How does a protein grip a patch that is part oil and part charge? On this acylphosphatase from Candidatus Curtissbacteria, loops carrying two phenylalanines and a proline lie beside a helical surface bearing an isoleucine, an arginine and a lysine. A nanobody has to cover the hydrocarbon while leaving the positive charges access to water or a polar partner.

The target sequence: MNARIHLKITGQVQGVFFRRSAKIEADKLGIVGWVKNSDDGSVEVMTQGEKKSMDKFIKWCNKGPPFAKIEKVDVHWEKELHDFEDFSIHD

The starting nanobody: QVQLQESGGGLVQAGGSLRLSCVASGRISSTTIMVWFRQAPGKERKFVAAIWDEETRYAESVKGRFTISRDNAKNTVHLQMNSLKPEDTAVYYCHSRDLLLNVHYWGKGTQVTVSS

Backbone model:
Amino acid sequence: MNARIHLKITGQVQGVFFRRSAKIEADKLGIVGWVKNSDDGSVEVMTQGEKKSMDKFIKWCNKGPPFAKIEKVDVHWEKELHDFEDFSIHD
Amino acid sequence: QVQLQESGGGLVQAGGSLRLSCVASGRISSTTIMVWFRQAPGKERKFVAAIWDEETRYAESVKGRFTISRDNAKNTVHLQMNSLKPEDTAVYYCHSRDLLLNVHYWGKGTQVTVSS
């Protein structure tokens, strides 16, 4: 069963290869969507795929790449699915 | 499996330079982040610099003074440390994380001491 989630990740999370790392993890899990840096210093992810893969991705986001400092991962589960073809890095 | 070995540490006067090396026992893949951390006595381990392919990142405290680079042919990462200050005194650790394989390794560290 597929699900869609929106994540907001707070901490020392920009400038630490977070987006590029998230792409590798998402591709490993076979999930689609996007990741971006937000103006408030957070990283936001919109991602879609199997619920098991969503759970694994959330767990990964709580650790992040090796020198990130994760303070909070806010997760919002969405009912409606979107048309994504891949997992992309937005500016 | 993969072993990391740091070298190039030592005692140097403030304003001097040192070049650290970290030799990996295996190939550094394109999905591997190589990182230098340092730990001063009684303090937390802190990020210094990282390299992934040709992209580099630096802690604000070392920006403009330190340069991370890598030599893929020798499976080696370097940290060129210029304009050294007493506050740079620490044990410097090499760290690798392969994001595809989800494995990571730490070196044993090399001591850098900067005297005033």
């Amino acid at each position: 069963m597929n699900a869609r989630i929106h994540l907001k990740i707070t901490g020392q999370v920009q400038g630490v290869f977070f987006r590029r790392s998230a792409k590798i993890e998402a591709d490993k899990l076979g999930i689609v969507g996007w990741v971006k840096n937000s103006d408030d210093g957070s990283v936001e992810v919109m991602t879609q795929g199997e619920k098991k893969s969503m759970d694994k991705f959330i767990k990964w986001c709580n650790k992040g790449p090796p020198f990130a400092k994760i303070e909070k991962v806010d997760v919002h589960w969405e009912k409606e699915l979107h048309d994504f073809e891949d997992f992309s890095i937005h500016d | 499996q993969v072993q990391l070995q740091e070298s190039g540490g030592g005692l140097v006067q403030a304003g001097g330079s040192l070049r650290l090396s970290c030799v990996a026992s295996g190939r550094i893949s394109s999905t591997t982040i190589m990182v230098w951390f340092r730990q001063a006595p009684g303090k937390e381990r802190k990020f210094v610099a990282a390299i992934w392919d040709e992209e580099t990142r630096y802690a604000e405290s070392v920006k403009g003074r330190f340069t991370i680079s890598r030599d893929n042919a020798k499976n080696t990462v370097h940290l060129q440390m210029n304009s050294l200050k007493p506050e740079d005194t620490a044990v410097y650790y090499c760290h690798s994380r392969d994001l595809l394989l989800n494995v990571h390794y730490w070196g044993k560290g090399t001591q850098v001491t900067v005297s005033s």

Numbering is sequential along each chain, with no antibody scheme applied. Nothing here is measured: the structures are predicted, and each effect on binding is a computed judgment of the modelled interface. Every variant is made from the best design so far, called the parent.

The first variant combines A50V and W52D, both in CDR2, and the modelled interaction gets much weaker. In the parent, Ala50 rests against the target's Phe67, while Trp52 spreads across its Phe17, Arg20, Ser21 and Ile24. The variant has no reliable pose to inspect. Aspartate may be a poor cover for that partly oily surface, valine may crowd Phe67, or both.

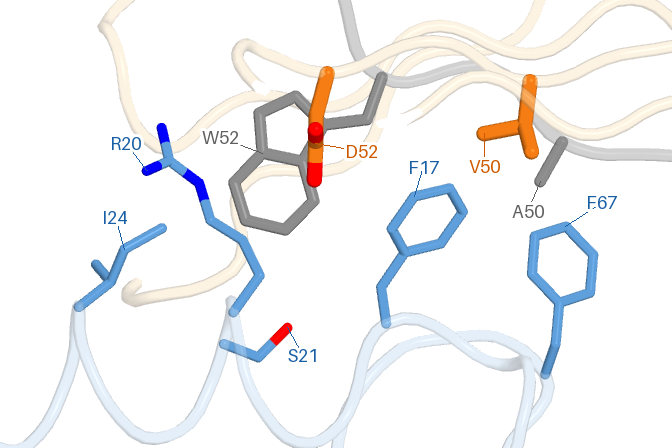
W52D and A50V near Phe17, Arg20, Ile24 and Phe67, with old side chains in gray, new ones in orange and target residues in blue. Here and below, any dashes link polar atoms that lie close in one sampled model; the description keeps to bonds found in a majority of the models.

I33V and V35A, in CDR1, weaken the modelled interaction sharply. The parent's Ile33 touches target Phe17 and Pro66, and its Val35 touches Pro66 and Phe67. Both changes remove carbon, plausibly loosening the fit around these rings, and no dependable pose emerges.

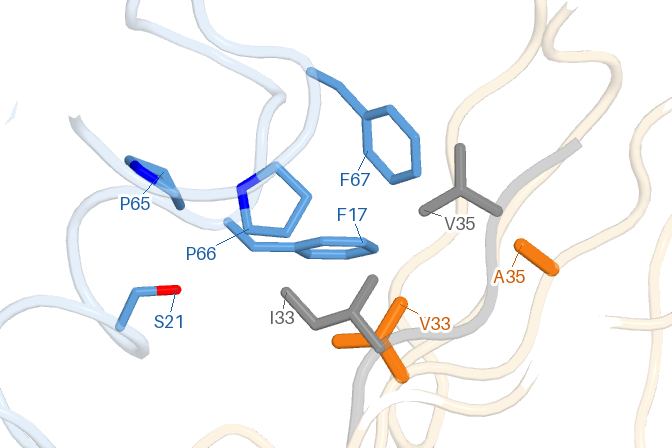
I33V and V35A beside the target's Phe17, Pro66 and Phe67.

With A50L and R97K, the modelled interaction is far weaker. Leucine adds bulk where Ala50 meets target Phe67, and lysine replaces the CDR3 arginine lying against target Pro66. The complex cannot be placed with confidence, so crowding is only a guess.

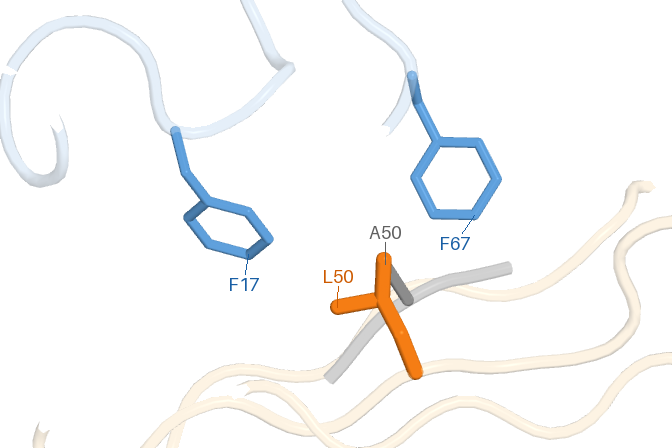
A50L with the target's Phe17 and Phe67.

Next come I33L, W52L and L100F, and the modelled interaction gets stronger. Leu33 keeps the target's Phe17 and Pro66 and also reaches Phe67. Leu52 stays on Phe17 and Arg20 but gives up Ser21 and Ile24. In CDR3, Phe100 picks up Ile24 while retaining the packing and backbone hydrogen bond to target Lys28.

Nearby, the binder's Ala50 gains Phe17, and its Arg57 forms a hydrogen bond to the backbone of target Gly15. Binder Phe37 loses Phe67, and Leu99 loses Ser21 and its bond to Lys28. The nonpolar surfaces may fit better overall, though no single change can take the credit. This variant becomes the parent.

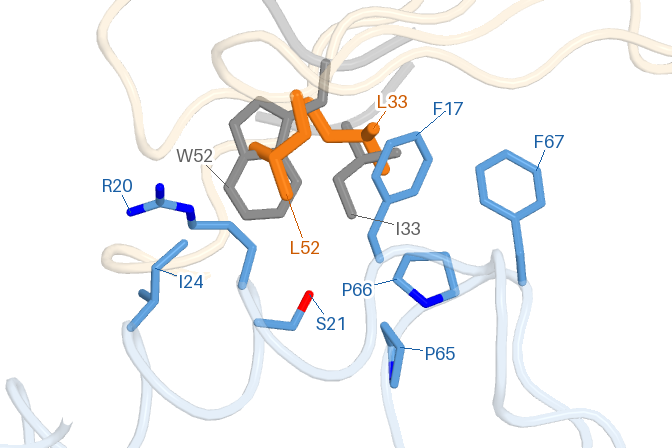
W52L and I33L among the target's Phe17, Arg20, Ile24, Pro66 and Phe67.

T31F, L33Y and E55L together make the modelled interaction much weaker. In the parent, Thr31 sits on target Ile24, Leu33 among the loop rings, and Glu55 on Phe17. Two new aromatic side chains in CDR1 may be more than the space allows, but without a trustworthy pose the cause stays open.

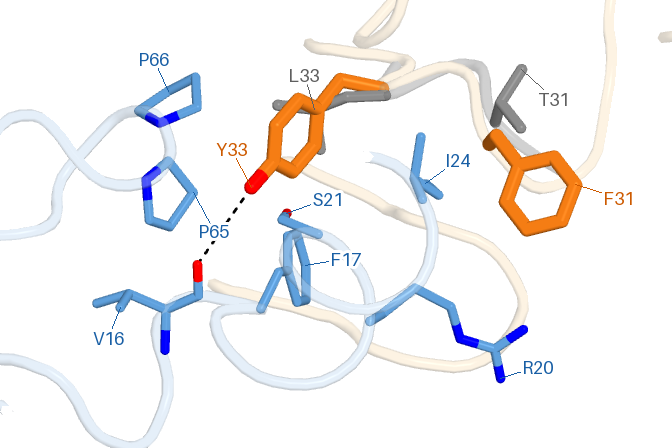
L33Y and T31F near the target's Phe17, Ile24 and Pro66.

Pairing L33V with V35Y brings a large drop in modelled binding. Val33 reaches only the target's Phe17, losing Pro66 and Phe67. Tyr35 still meets Phe67, but the binder's Phe47, Ala50 and Arg57 all lose that ring, while Phe37 gains it and Arg57 packs against Gly15. The pair seems to disrupt the pocket that holds Phe67.

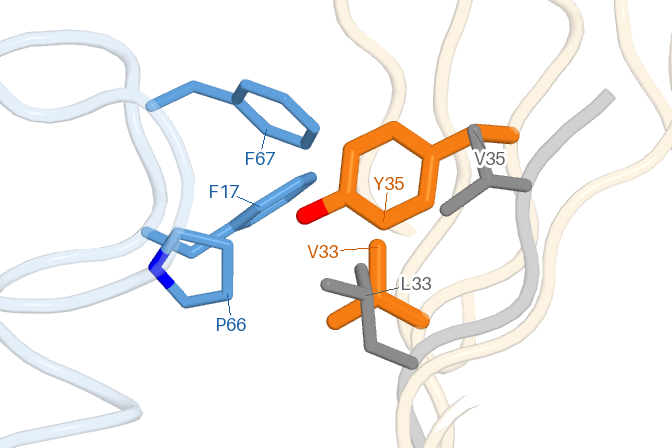
L33V and V35Y against the target's Phe17, Pro66 and Phe67.

The modelled interaction weakens greatly with D53E, R57L and D98L. Glu53 preserves the salt bridge to target Arg20. Leu57 keeps Phe17 and Phe67 but lacks arginine's hydrogen bond to Gly15. Position 98 has no lasting target contact before or after, yet its neighbors suffer: Leu99 leaves Ile24, and Phe100 loses its backbone bond to Lys28. That could reflect a shift in CDR3.

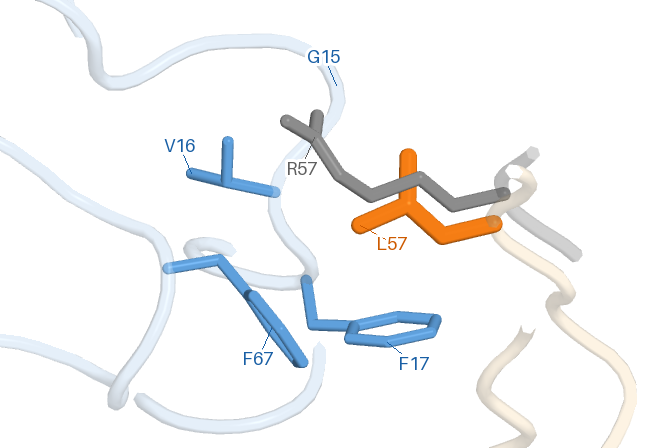
R57L beside the target's Gly15, Phe17 and Phe67.

R57L, F100L and N102D leave the modelled interaction about level. Leu57 again packs on target Phe17 and Phe67 without the Gly15 bond. Leu100 touches Ile24 and Lys28 but loses the backbone bond, and Asp102 gives up asparagine's faint contact with Lys28. Those hydrogen bonds appear dispensable here, unless a gain masks their loss. The parent stays.

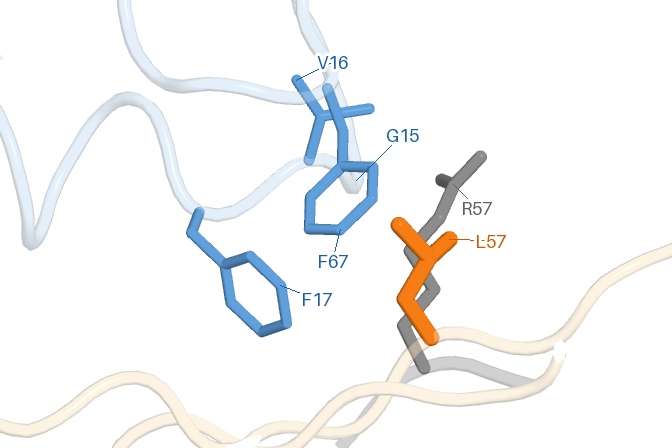
R57L with the target's Gly15, Val16, Phe17 and Phe67.

A50V with N102Y gives a far weaker modelled interaction. The parent's Ala50 lies against both target phenylalanines, whereas Asn102 only grazes Lys28. Every variant that enlarges position 50 has lacked a convincing pose, this one included, which suggests room for little more than a methyl group. Each also carries another change, so this remains an inference.

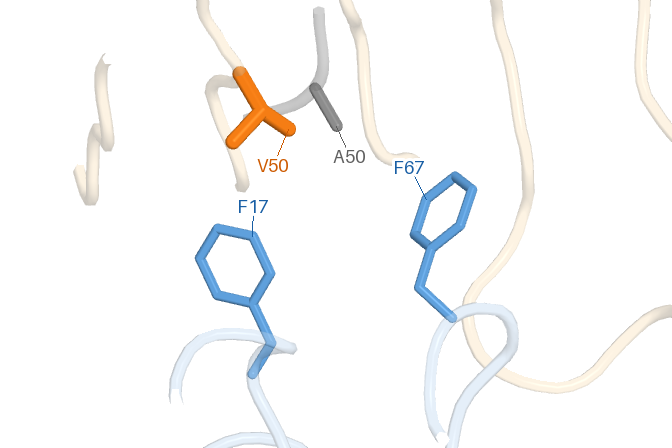
A50V next to the target's Phe17 and Phe67.

After T56I and F100Y, the modelled interaction is essentially unchanged. Position 56 only brushes target Phe17 with either side chain. Tyr100 reproduces phenylalanine's contacts with Ile24 and Lys28, so its hydroxyl seems tolerated. Neither change is kept.

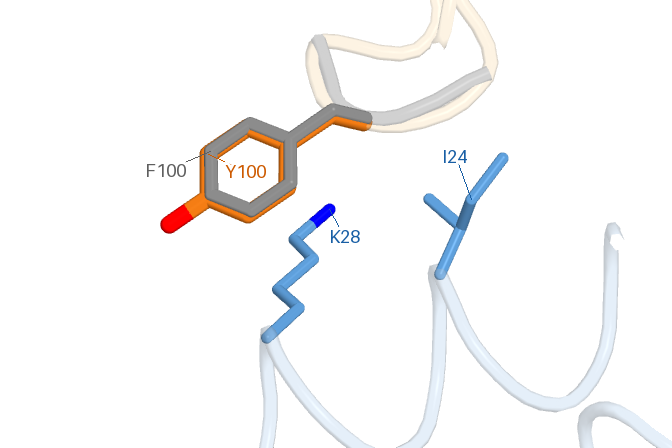
F100Y alongside the target's Ile24 and Lys28.

T31W and E55Y cut the modelled interaction steeply. Trp31 still touches target Ile24 and Tyr55 still touches Phe17, so the contacts do not explain the drop. The larger rings find no new partners, and the binder loses a negative charge near target Arg20, which may matter.

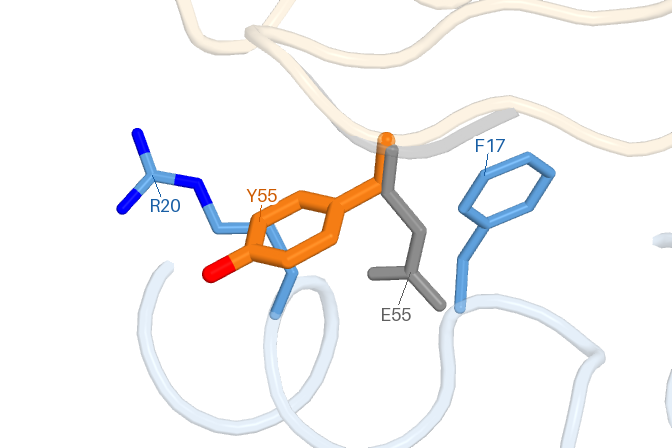
E55Y near the target's Phe17 and Arg20.

Combining R57L and F100Y strengthens the modelled interaction. Leu57 lies on target Phe17 and Phe67, without the Gly15 bond, and Tyr100 keeps the packing on Ile24 and Lys28 and the backbone bond. Leucine plausibly suits those rings and removes a positive charge facing a site that has its own. Still, each change has appeared in variants that brought no gain, so the benefit depends on context. Both pass into the new parent.

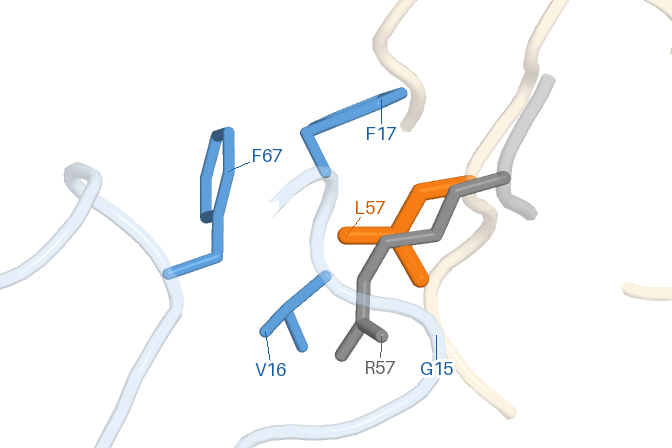
R57L against the target's Phe17 and Phe67, with Gly15 and Val16 also drawn.

L57E and Y100L make for a much weaker modelled interaction. Glu57 keeps target Phe17 but trades Phe67 for Gly15, and Leu100 loses the backbone bond to Lys28. The binder's Ala50 also loses Phe67, while Phe37 gains it and Leu99 reaches Pro66. Since an earlier variant tolerated Leu100, the likelier problem is a carboxylate beside the target's aromatic rings.

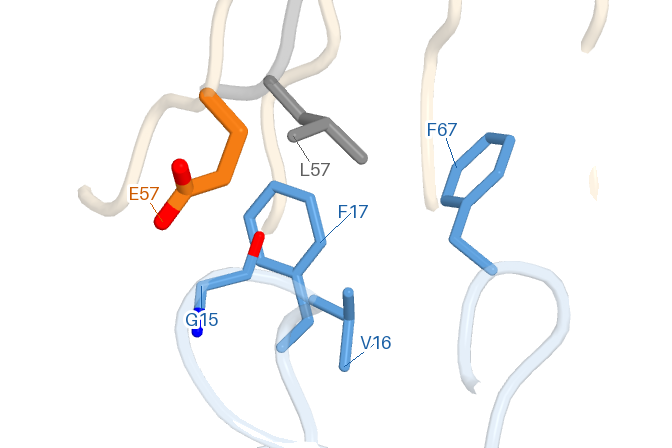
L57E near the target's Gly15, Phe17 and Phe67.

With E54D and R97L, the modelled interaction grows stronger. Glu54 has no stable target contact, but the shorter Asp54 forms a salt bridge with target Arg20. Arg97 only skims Pro66 in the parent, whereas Leu97 packs against it, offering hydrocarbon to a nonpolar ring. Either could account for the gain, which comes despite Leu33 losing Phe67. This variant takes over as the parent.

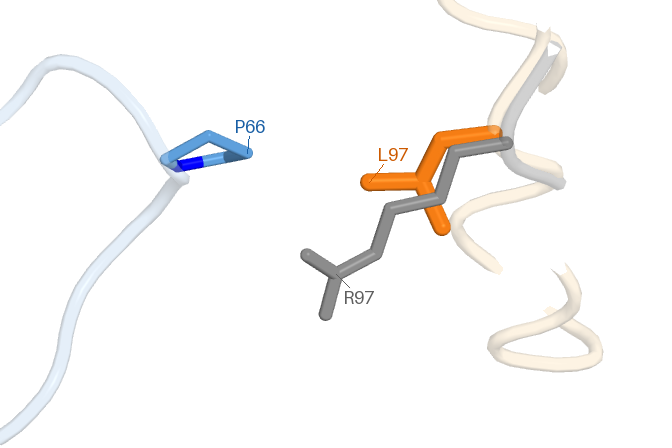
R97L beside the target's Pro66.

T31W, L33I and E55M weaken the modelled interaction. Trp31 stays on target Ile24, Ile33 adds Phe67 to Phe17 and Pro66, and the binder's Leu99 gains Ser21. Met55 touches Phe17 and Arg20 but cannot make the salt bridge that Glu55 forms with Arg20 in this parent. The extra packing may not repay the lost charge, or the bulk at 31 may carry its own cost.

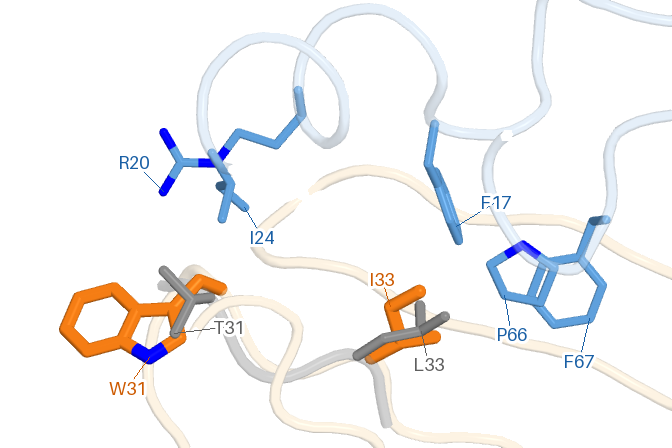
L33I and T31W with the target's Phe17, Ile24, Pro66 and Phe67.

For T31A with Y100L, the modelled interaction is weaker. Ala31 still touches target Ile24, and Leu100 keeps Ile24, Lys28 and the backbone bond. The unchanged contacts offer no explanation, though smaller side chains may cover the helix less fully.

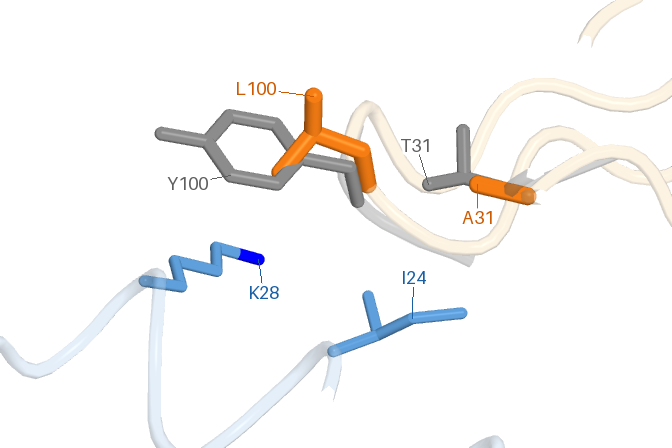
Y100L and T31A beside the target's Ile24 and Lys28.

The best design overall is the one that introduced E54D and R97L, and it also carries I33L, W52L, R57L and L100Y relative to the start. Its modelled interaction is far stronger than the starting nanobody's, and its interface is predicted with confidence.

The final sequence: QVQLQESGGGLVQAGGSLRLSCVASGRISSTTLMVWFRQAPGKERKFVAAILDDETLYAESVKGRFTISRDNAKNTVHLQMNSLKPEDTAVYYCHSLDLYLNVHYWGKGTQVTVSS

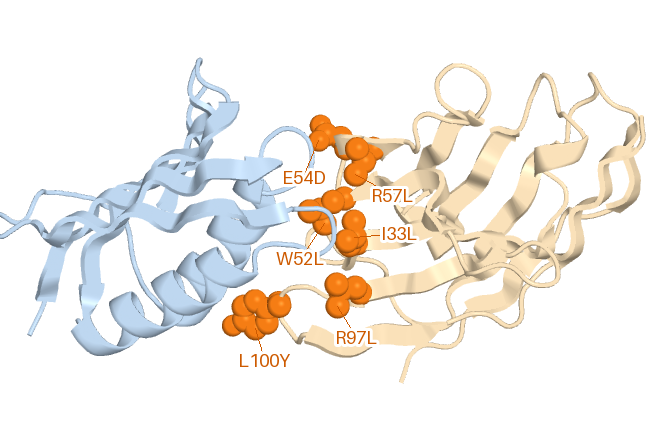
The final complex, with the target in pale blue, the binder in pale orange and side chains that differ from the start as orange spheres.

The predictions favor a close, mostly aliphatic fit around the target's Phe17, Pro66 and Phe67. The binder supplies it with leucines at 33, 52, 57 and 97, together with Val35, framework Phe47 and a small Ala50. On the helical side, they favor the acidic run of Asp53, Asp54 and Glu55 around target Arg20, and Thr31, Leu99 and an aromatic residue at 100 over Ile24. Tyr100 also packs against target Lys28 and makes a backbone hydrogen bond to it.

Because the changes came in groups, the cautions are tentative. The predictions argue against enlarging position 50, shrinking 33, putting large rings at 31, 33 or 35, placing an acid at 52 or 57, and giving up the acid at 55. They favor side chains sized to the target's rings, with negative charge directed at Arg20.